An arginine projects from a loop of the target, a thioesterase domain-containing protein from the Terrabacteria group, offering a positive charge beside strands lined with isoleucine and leucine. Facing it is a 63-residue minibinder with two helices.

Target sequence: MNLLENFGIQVQSVAADRVVLTVTVTDRLKQPYGIVHGGVNAVLAETAASLGANQWLRDHGQDKLAIGLNINTQHLRPVAQGTIKAIATPIKCGRRTQTWRAELYNQDQLTSSSTVILINSHKPEGKPN

Starting binder: SEEEERTLRMLLENLQAQEAVYQEQLAEAEAGGGSPEEIAALRAEIADIQWKMELIREELAEQ

Predicted structure:
């Protein structure tokens, strides 16, 4: 079972200019005080940005894979229930790198904002060995 | 572009600093009785950082 299945992440749409993910808040995402772990924000942001960056590469005929190098996440509001909606949009899609913004919403309020920087690489998979 | 190259060099420096921190933590865990799970996790973090640095170095070398 992959990370998306374990977190219950649902891919709503993927385009080179916008990606939408959702996840229903469940107890397995929470810290002991009933608040979603801040690490979930980073996972959603990187996932959304990676899907968009790779779609941009496909749409532009690039035989490359976008690999996340850096995630900078601001945790703006705690999340306790309902649905988290992650929206990723490009800031810059270049030949060597891409930068994407991922914004997370809960109950129509911005709860997290991330900037994701990716490298466009010819290596097929990102595993050590 | 030169902006992209500057970004990659900055990220490489940041990854080098991150690796140094994890290498120190690994050395402490191995010397001071860290759990096998802690050691495995630190090794995985280091490997991931090294892989990302390799991607950057290969891209920069094509100049």
């Amino acid at each position: 079972m992959n990370l998306l299945e374990n977190f219950g992440i649902q891919v709503q749409s993927v385009a080179a200019d916008r990606v939408v993910l959702t996840v229903t808040v469940t107890d397995r995402l929470k810290q002991p005080y009933g608040i979603v772990h801040g690490g979930v924000n980073a996972v959603l942001a990187e996932t959304a940005a990676s899907l968009g960056a790779n779609q941009w590469l496909r749409d532009h005929g690039q035989d490359k894979l976008a690999i996340g190098l850096n995630i900078n996440t601001q945790h703006l509001r705690p999340v306790a229930q309902g649905t988290i909606k992650a929206i990723a949009t490009p800031i810059k899609c270049g030949r060597r790198t891409q930068t994407w913004r991922a914004e997370l919403y809960n109950q129509d309020q911005l709860t997290s904002s991330s900037t994701v920087i990716l490298i466009n690489s010819h290596k097929p998979e990102g595993k050590p060995n | 572009s030169e902006e992209e190259e500057r970004t990659l060099r900055m990220l490489l420096e940041n990854l080098q600093a991150q690796e140094a921190v994890y290498q120190e933590q690994l050395a402490e865990a191995e010397a001071g009785g860290g759990s096998p799970e802690e050691i495995a996790a630190l090794r995985a973090e280091i490997a991931d950082i090294q892989w990302k640095m390799e991607l950057i170095r290969e891209e920069l070398a094509e100049q």

All structures here are computed rather than measured, so every effect on binding is a prediction. Each trial is compared with the reference, the best design so far, beginning with the starting binder.

## Trial 1: E3R

Binder E3, early in helix 1, forms a salt bridge with target K92. In silico, the E3R variant's affinity declines relative to the reference. The variant cannot be placed reliably on the target, perhaps because arginine brings a positive charge up against the lysine. E3 stays.

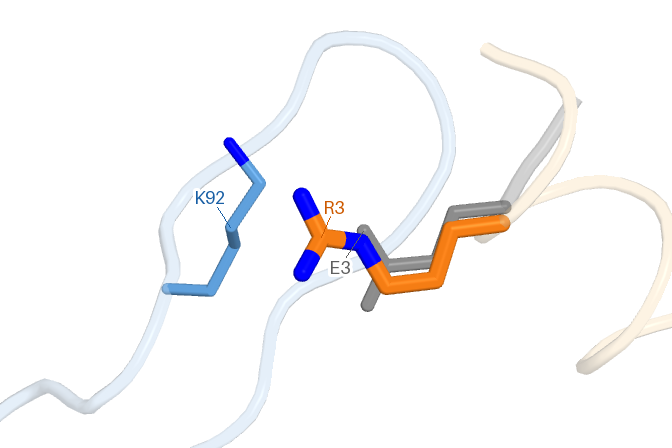
E3R beside target K92, with the old side chain in gray, the new one in orange and the target residue in blue. The close-ups each come from a single predicted structure, whose polar contacts are dashed; some don't hold up in repeat predictions, and the text doesn't count them.

## Trial 2: L55Y

In helix 2, binder L55 rests against target I67, I119 and K123. The predicted effect of L55Y on binding is detrimental. No dependable bound arrangement emerges, and a bulky ring with a polar tip may be a poor fit between the isoleucines. L55 is retained.

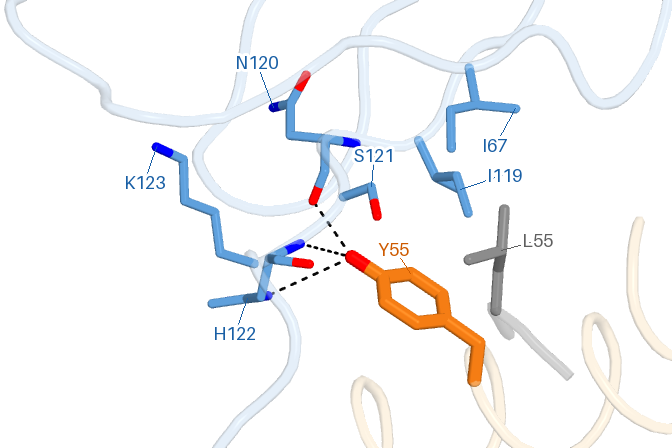
L55Y with target I67 and the stretch from I119 to K123.

## Trial 3: L11T

Binder L11, in helix 1, touches target L69, N70 and I117. Carrying L11T, the binder is predicted to outperform the reference.

Threonine keeps only the L69 contact, but others appear elsewhere: binder E3 leans against target K92, binder K52 hydrogen-bonds to the backbone of target G68, and binder E59 gains a backbone hydrogen bond with target R96. The smaller side chain may let both helices settle more comfortably. L11T enters the reference.

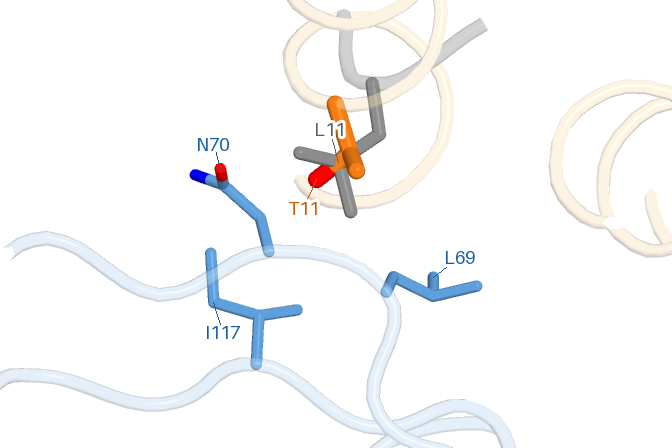
L11T with target L69, N70 and I117.

## Trial 4: L55F

Binder L55 now lies against target I67 and I119. If the binder takes on L55F, its engagement with the target is expected to be severely impaired. The modelled placement is unreliable. Since phenylalanine lacks tyrosine's hydroxyl, the likely problem in both variants is the size and rigidity of the ring. Leucine stays.

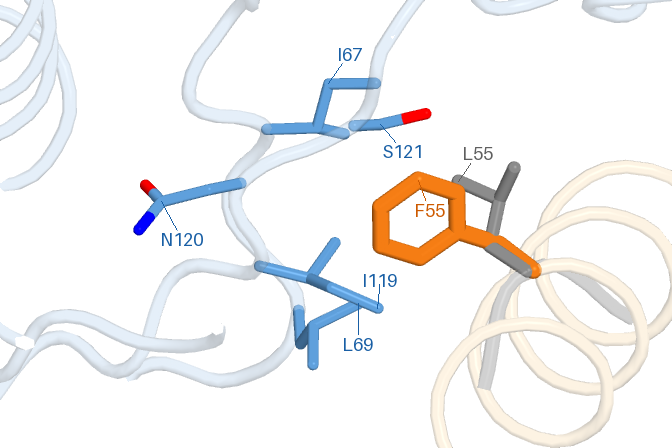
L55F laid onto the earlier design's pose, near target I67, L69 and I119.

## Trial 5: E5A, L15M, E59D, E62Y

In helix 1, binder E5 grazes target R96 and binder L15 grazes target L69. In helix 2, E59 has a salt bridge and a backbone hydrogen bond with target R96 and lies against target R96 and I119, while binder E62 has no lasting partner. In silico, affinity with all four changes falls far below the reference.

The complex is too uncertain to read. Removing one acid near R96 and shortening another could matter, but no single change can be blamed. None is kept.

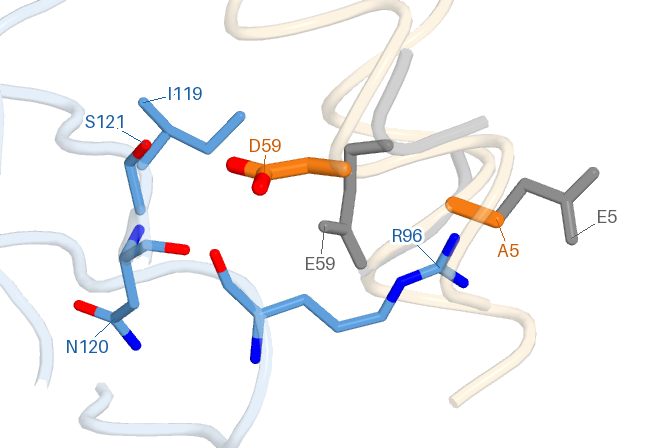
E59D and E5A laid onto the earlier design's pose, near target R96 and I119.

## Trial 6: E5D, A31G

Binder E5 only brushes target R96, and binder A31, far along helix 1, makes no regular contact. The computed effect of E5D with A31G is favorable.

D5 forms a salt bridge with R96, binder L55 picks up target P124, and G31 remains uninvolved. The shorter acid may present its carboxylate better to the arginine, although the two changes are not tested separately. Both are carried forward.

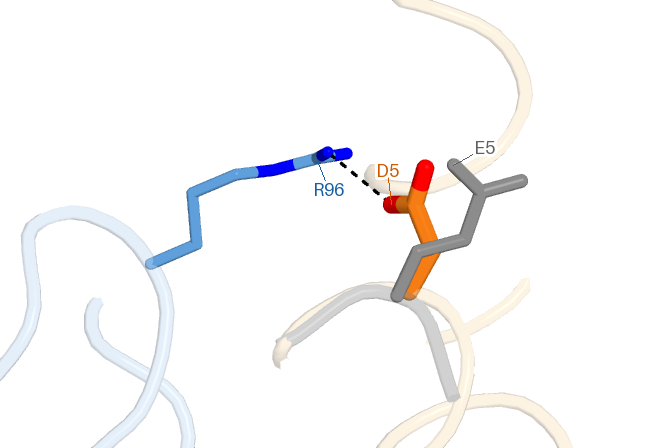
E5D beside target R96.

## Trial 7: N14S, A17G, E59D, E62A

Binder N14, in helix 1, lightly touches target N70, and binder E59 engages target R96 and I119. Binder A17 in helix 1 and E62 in helix 2 lack steady partners. With these four changes, the binder is predicted to outperform the reference.

D59 keeps the salt bridge and the I119 contact but gives up its packing and backbone hydrogen bond with R96. S14 still skims N70, and G17 and A62 remain free. Binder S1 gains a backbone hydrogen bond with target R96, binder E4 a hydrogen bond to target T97, and binder D48 a salt bridge with target K127. E4 and L55 lose touch with target G94 and P124, respectively.

A small shift in seating may explain the gain. E59D also appears in the unfavorable set of trial 5, so its own contribution is unclear. All four changes join the reference.

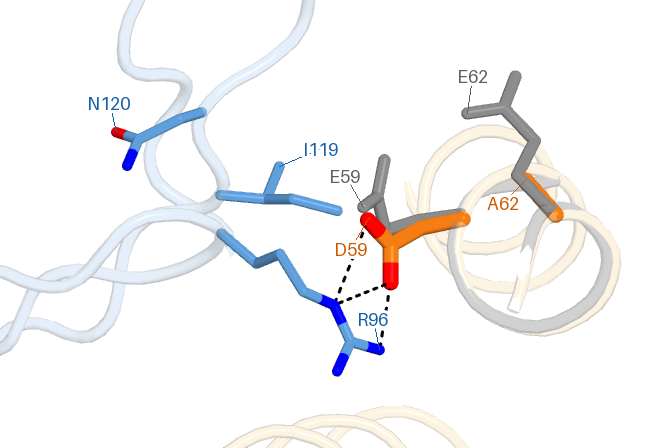
E59D and E62A with target R96, I119 and N120.

## Trial 8: E24R

Binder E24 sits in helix 1, away from the target. If the binder takes on E24R, its engagement is expected to be enhanced. R24 does not reach the target either, and the salt bridge from binder D48 to target K127 disappears, so the contacts do not explain the gain. E24R is carried forward.

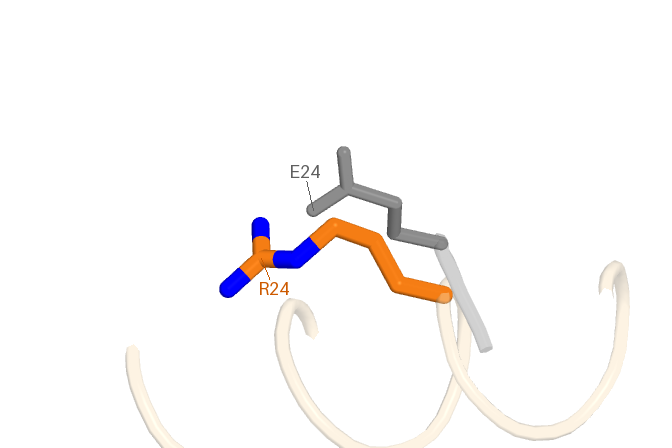
E24R, with no target residue close enough to draw.

## Trial 9: S35T

Binder S35 lies in the loop between the helices, clear of the interface. In silico, the S35T variant's affinity is on par with the reference. Threonine also finds no partner, so its extra methyl group probably goes unnoticed by the target. S35 stays.

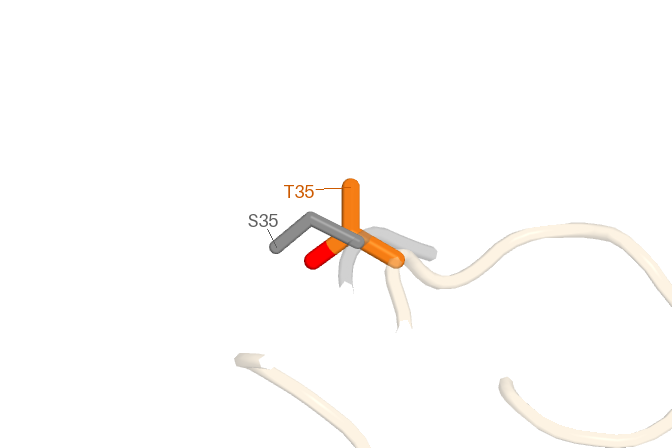
S35T, with no target residue near enough to show.

## Trial 10: D5Y, Q63I

Both binder residues meet target R96: D5 through a salt bridge, and the terminal Q63 by lying against it. The predicted effect of D5Y with Q63I is strongly detrimental.

The variant has no trustworthy placement. Replacing an acid and an amide with largely nonpolar groups plausibly leaves the arginine short of polar partners, though either change could dominate. Neither is kept.

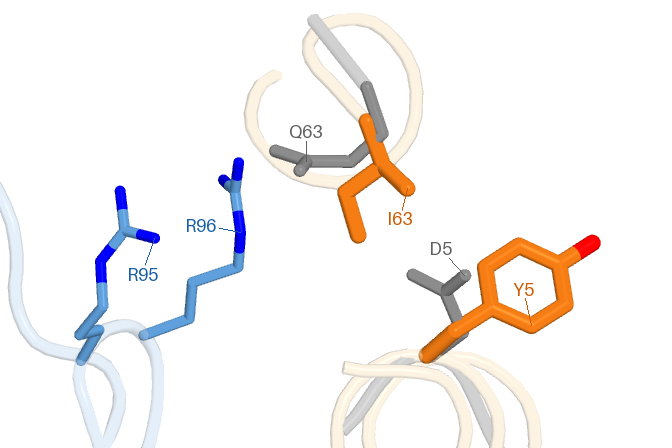
Q63I and D5Y with target R95 and R96.

## Trial 11: T7I, G31A, D59E, A62S

Binder T7, in helix 1, contacts target I117, and binder D59 pairs with target R96 while touching target I119. Binder G31 and A62 have no regular partners. Carrying these four changes, the binder is predicted to underperform the reference.

I7 still meets I117, E59 keeps both partners and adds packing against R96, and A31 and S62 remain free. However, binder S1 loses its backbone hydrogen bond with R96, and binder E3 no longer lies against target K92. This suggests that the start of helix 1 is less well seated, without showing which change is responsible. The reference stands.

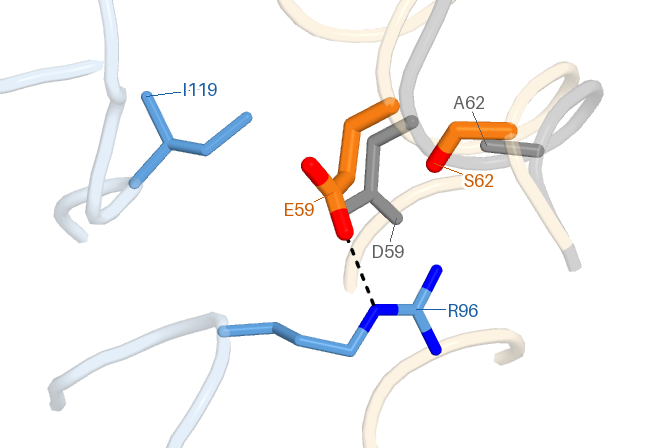
D59E and A62S with target R96 and I119.

## Trial 12: S1E, E3Q, D5W, K52H

Binder S1 and D5 engage target R96, and binder E3 pairs with target K92. In helix 2, K52 lies across target L69 and hydrogen-bonds to the backbone of target G68. If the binder takes on all four changes, its engagement is expected to be greatly impaired.

E1 forms salt bridges with target R95 and R96, H52 preserves the lysine's contacts, and binder E4 and L55 regain target G94 and K123, respectively. Yet Q3 only grazes K92, and W5 loses hold of R96. The new contacts apparently fail to make up for those surrendered, though the cost cannot be assigned to one change. The set is dropped.

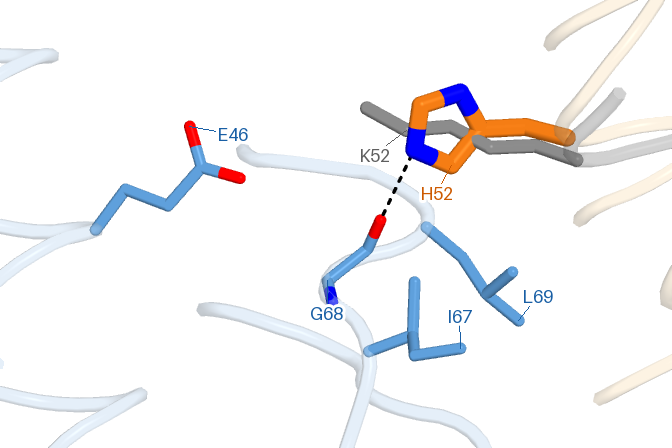
K52H with target E46, I67, G68 and L69.

## Trial 13: E4R

Binder E4, in helix 1, hydrogen-bonds to the backbone of target R95, R96 and T97, makes a further hydrogen bond to T97 and rests against R96. In silico, the E4R variant's affinity declines sharply relative to the reference.

No reliable complex results. The glutamate probably accepts hydrogen bonds from the loop's backbone amides. Arginine's side chain is a donor that cannot fill this role, and it adds positive charge beside two target arginines. E4 stays.

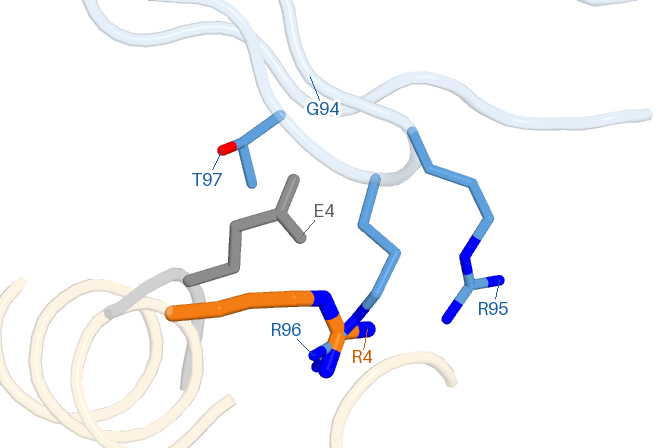
E4R laid onto the earlier design's pose, with target G94, R95, R96 and T97.

## Trial 14: M10N

Binder M10, in helix 1, makes no persistent contact with the target. The computed effect of M10N on binding is neutral. Asparagine is equally unengaged, which suggests that this position matters little despite adjoining the interface residue T11. M10 is retained.

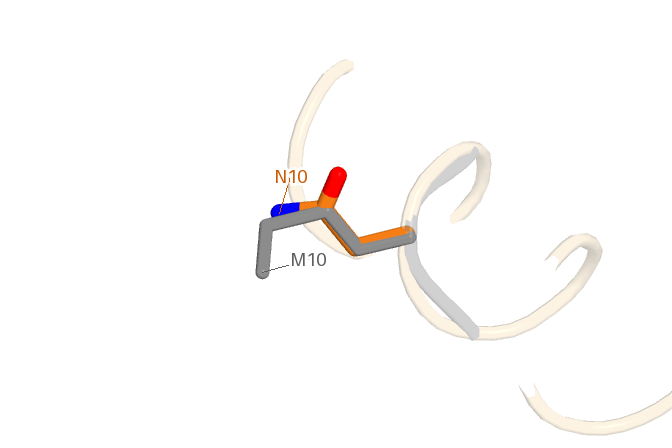
M10N, with no target residue within drawing distance.

## Trial 15: D48Y

Binder D48, in helix 2, now just brushes target P128. Carrying D48Y, the binder is predicted to match the reference.

Y48 makes only glancing contact with target G68. Binder S14 gains a hydrogen bond to target N70, binder K52 shifts its hydrogen bond from the backbone of target G68 to that of L69, and binder W51 loses target K127. These exchanges may roughly cancel. D48 stays.

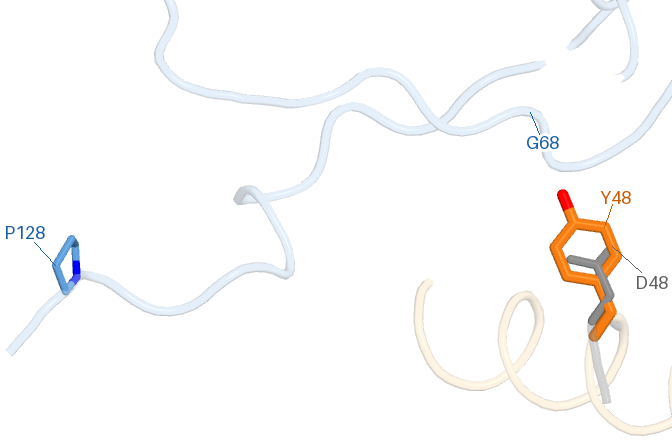
D48Y with target G68 and P128.

## Trial 16: V21A

Binder V21 lies in helix 1, outside the interface. If the binder takes on V21A, its engagement is expected to be preserved. Alanine makes no contact either, and it generally suits a helix, so little is likely to be disturbed. The reference keeps V21.

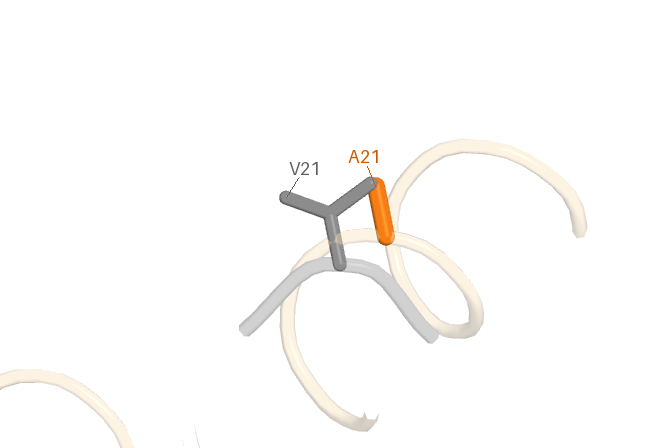
V21A, with no target residue close enough to appear.

## Trial 17: W51Y

Binder W51, in helix 2, spreads across target I67 and the target loop residues G126, K127 and P128. In silico, the W51Y variant's affinity is on par with the reference. Tyrosine retains only a faint contact with I67, so the tryptophan's broad footprint seems to contribute little, perhaps because this end of the target is mobile. W51 stays.

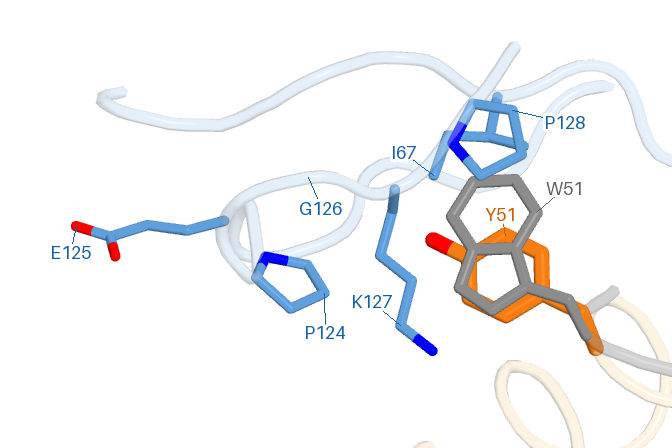
W51Y with target I67 and the stretch from P124 to P128.

## Trial 18: E3Y

Binder E3 both lies against target K92 and forms a salt bridge with it. The predicted effect of E3Y on binding is neutral.

Y3 rests on K92 without the salt bridge, and binder E4 loses a hydrogen bond to target T97. A ring lying along the lysine may compensate for the lost charge pair. This suggests that E3R suffers more from adding a positive charge than from removing the acid. E3 is retained.

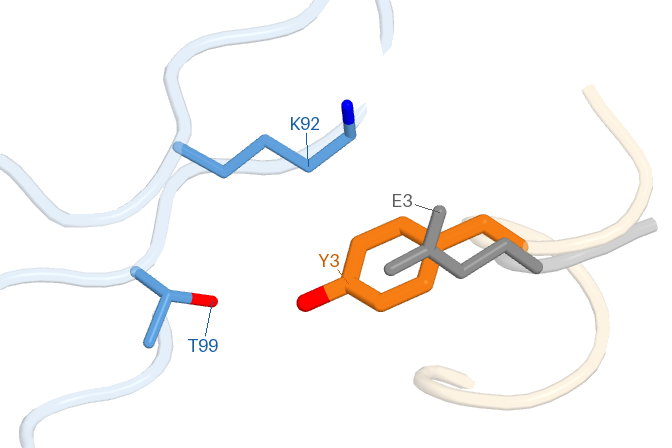
E3Y with target K92 and T99.

## Final design

The best design is the reference set in trial 8, carrying E5D, L11T, N14S, A17G, E24R, A31G, E59D and E62A. It is predicted to bind far better than the starting binder, and its interface is modelled with confidence.

Final binder: SEEEDRTLRMTLESLQGQEAVYQRQLAEAEGGGGSPEEIAALRAEIADIQWKMELIREDLAAQ

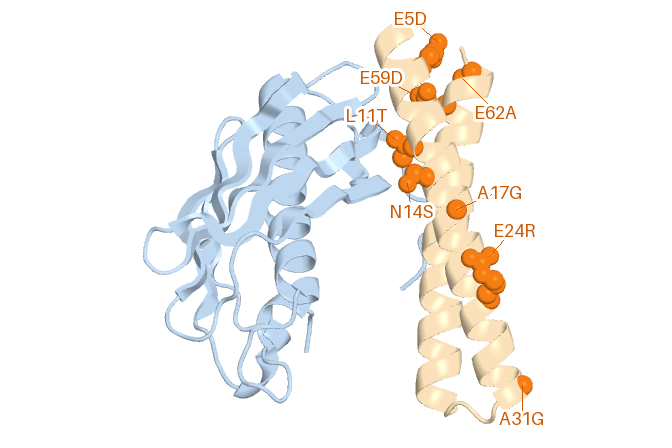
The whole final complex, with the target in pale blue, the binder in pale orange and side chains that differ from the start as orange spheres.

## What the target wants

The predictions favor acidic side chains around the target's R96 loop. Binder E4 hydrogen-bonds to its backbone, binder D5 and D59 pair with the arginine from separate helices, and binder S1 and Q63 add contacts. Both aspartates arrive alongside other changes, but every variant lacking an acid at position 5 fares far worse. Opposite target K92, binder position 3 accepts glutamate or tyrosine.

On the target's hydrophobic strands, the predictions favor modest side chains: leucine at binder position 55 against target I67 and I119, and threonine rather than leucine at position 11 against target L69. Binder T7, L8, K52 and I56 complete this surface and binder Q18 hydrogen-bonds to target N70, though none is tested alone. The changes tried at binder positions 10, 21, 35, 48 and 51 make little difference, while arginine at 24 helps for no visible reason.

The changes that the predictions most clearly advise against are arginine at binder position 3 or 4 and an aromatic ring at 55, along with combinations that strip polar partners from target R96.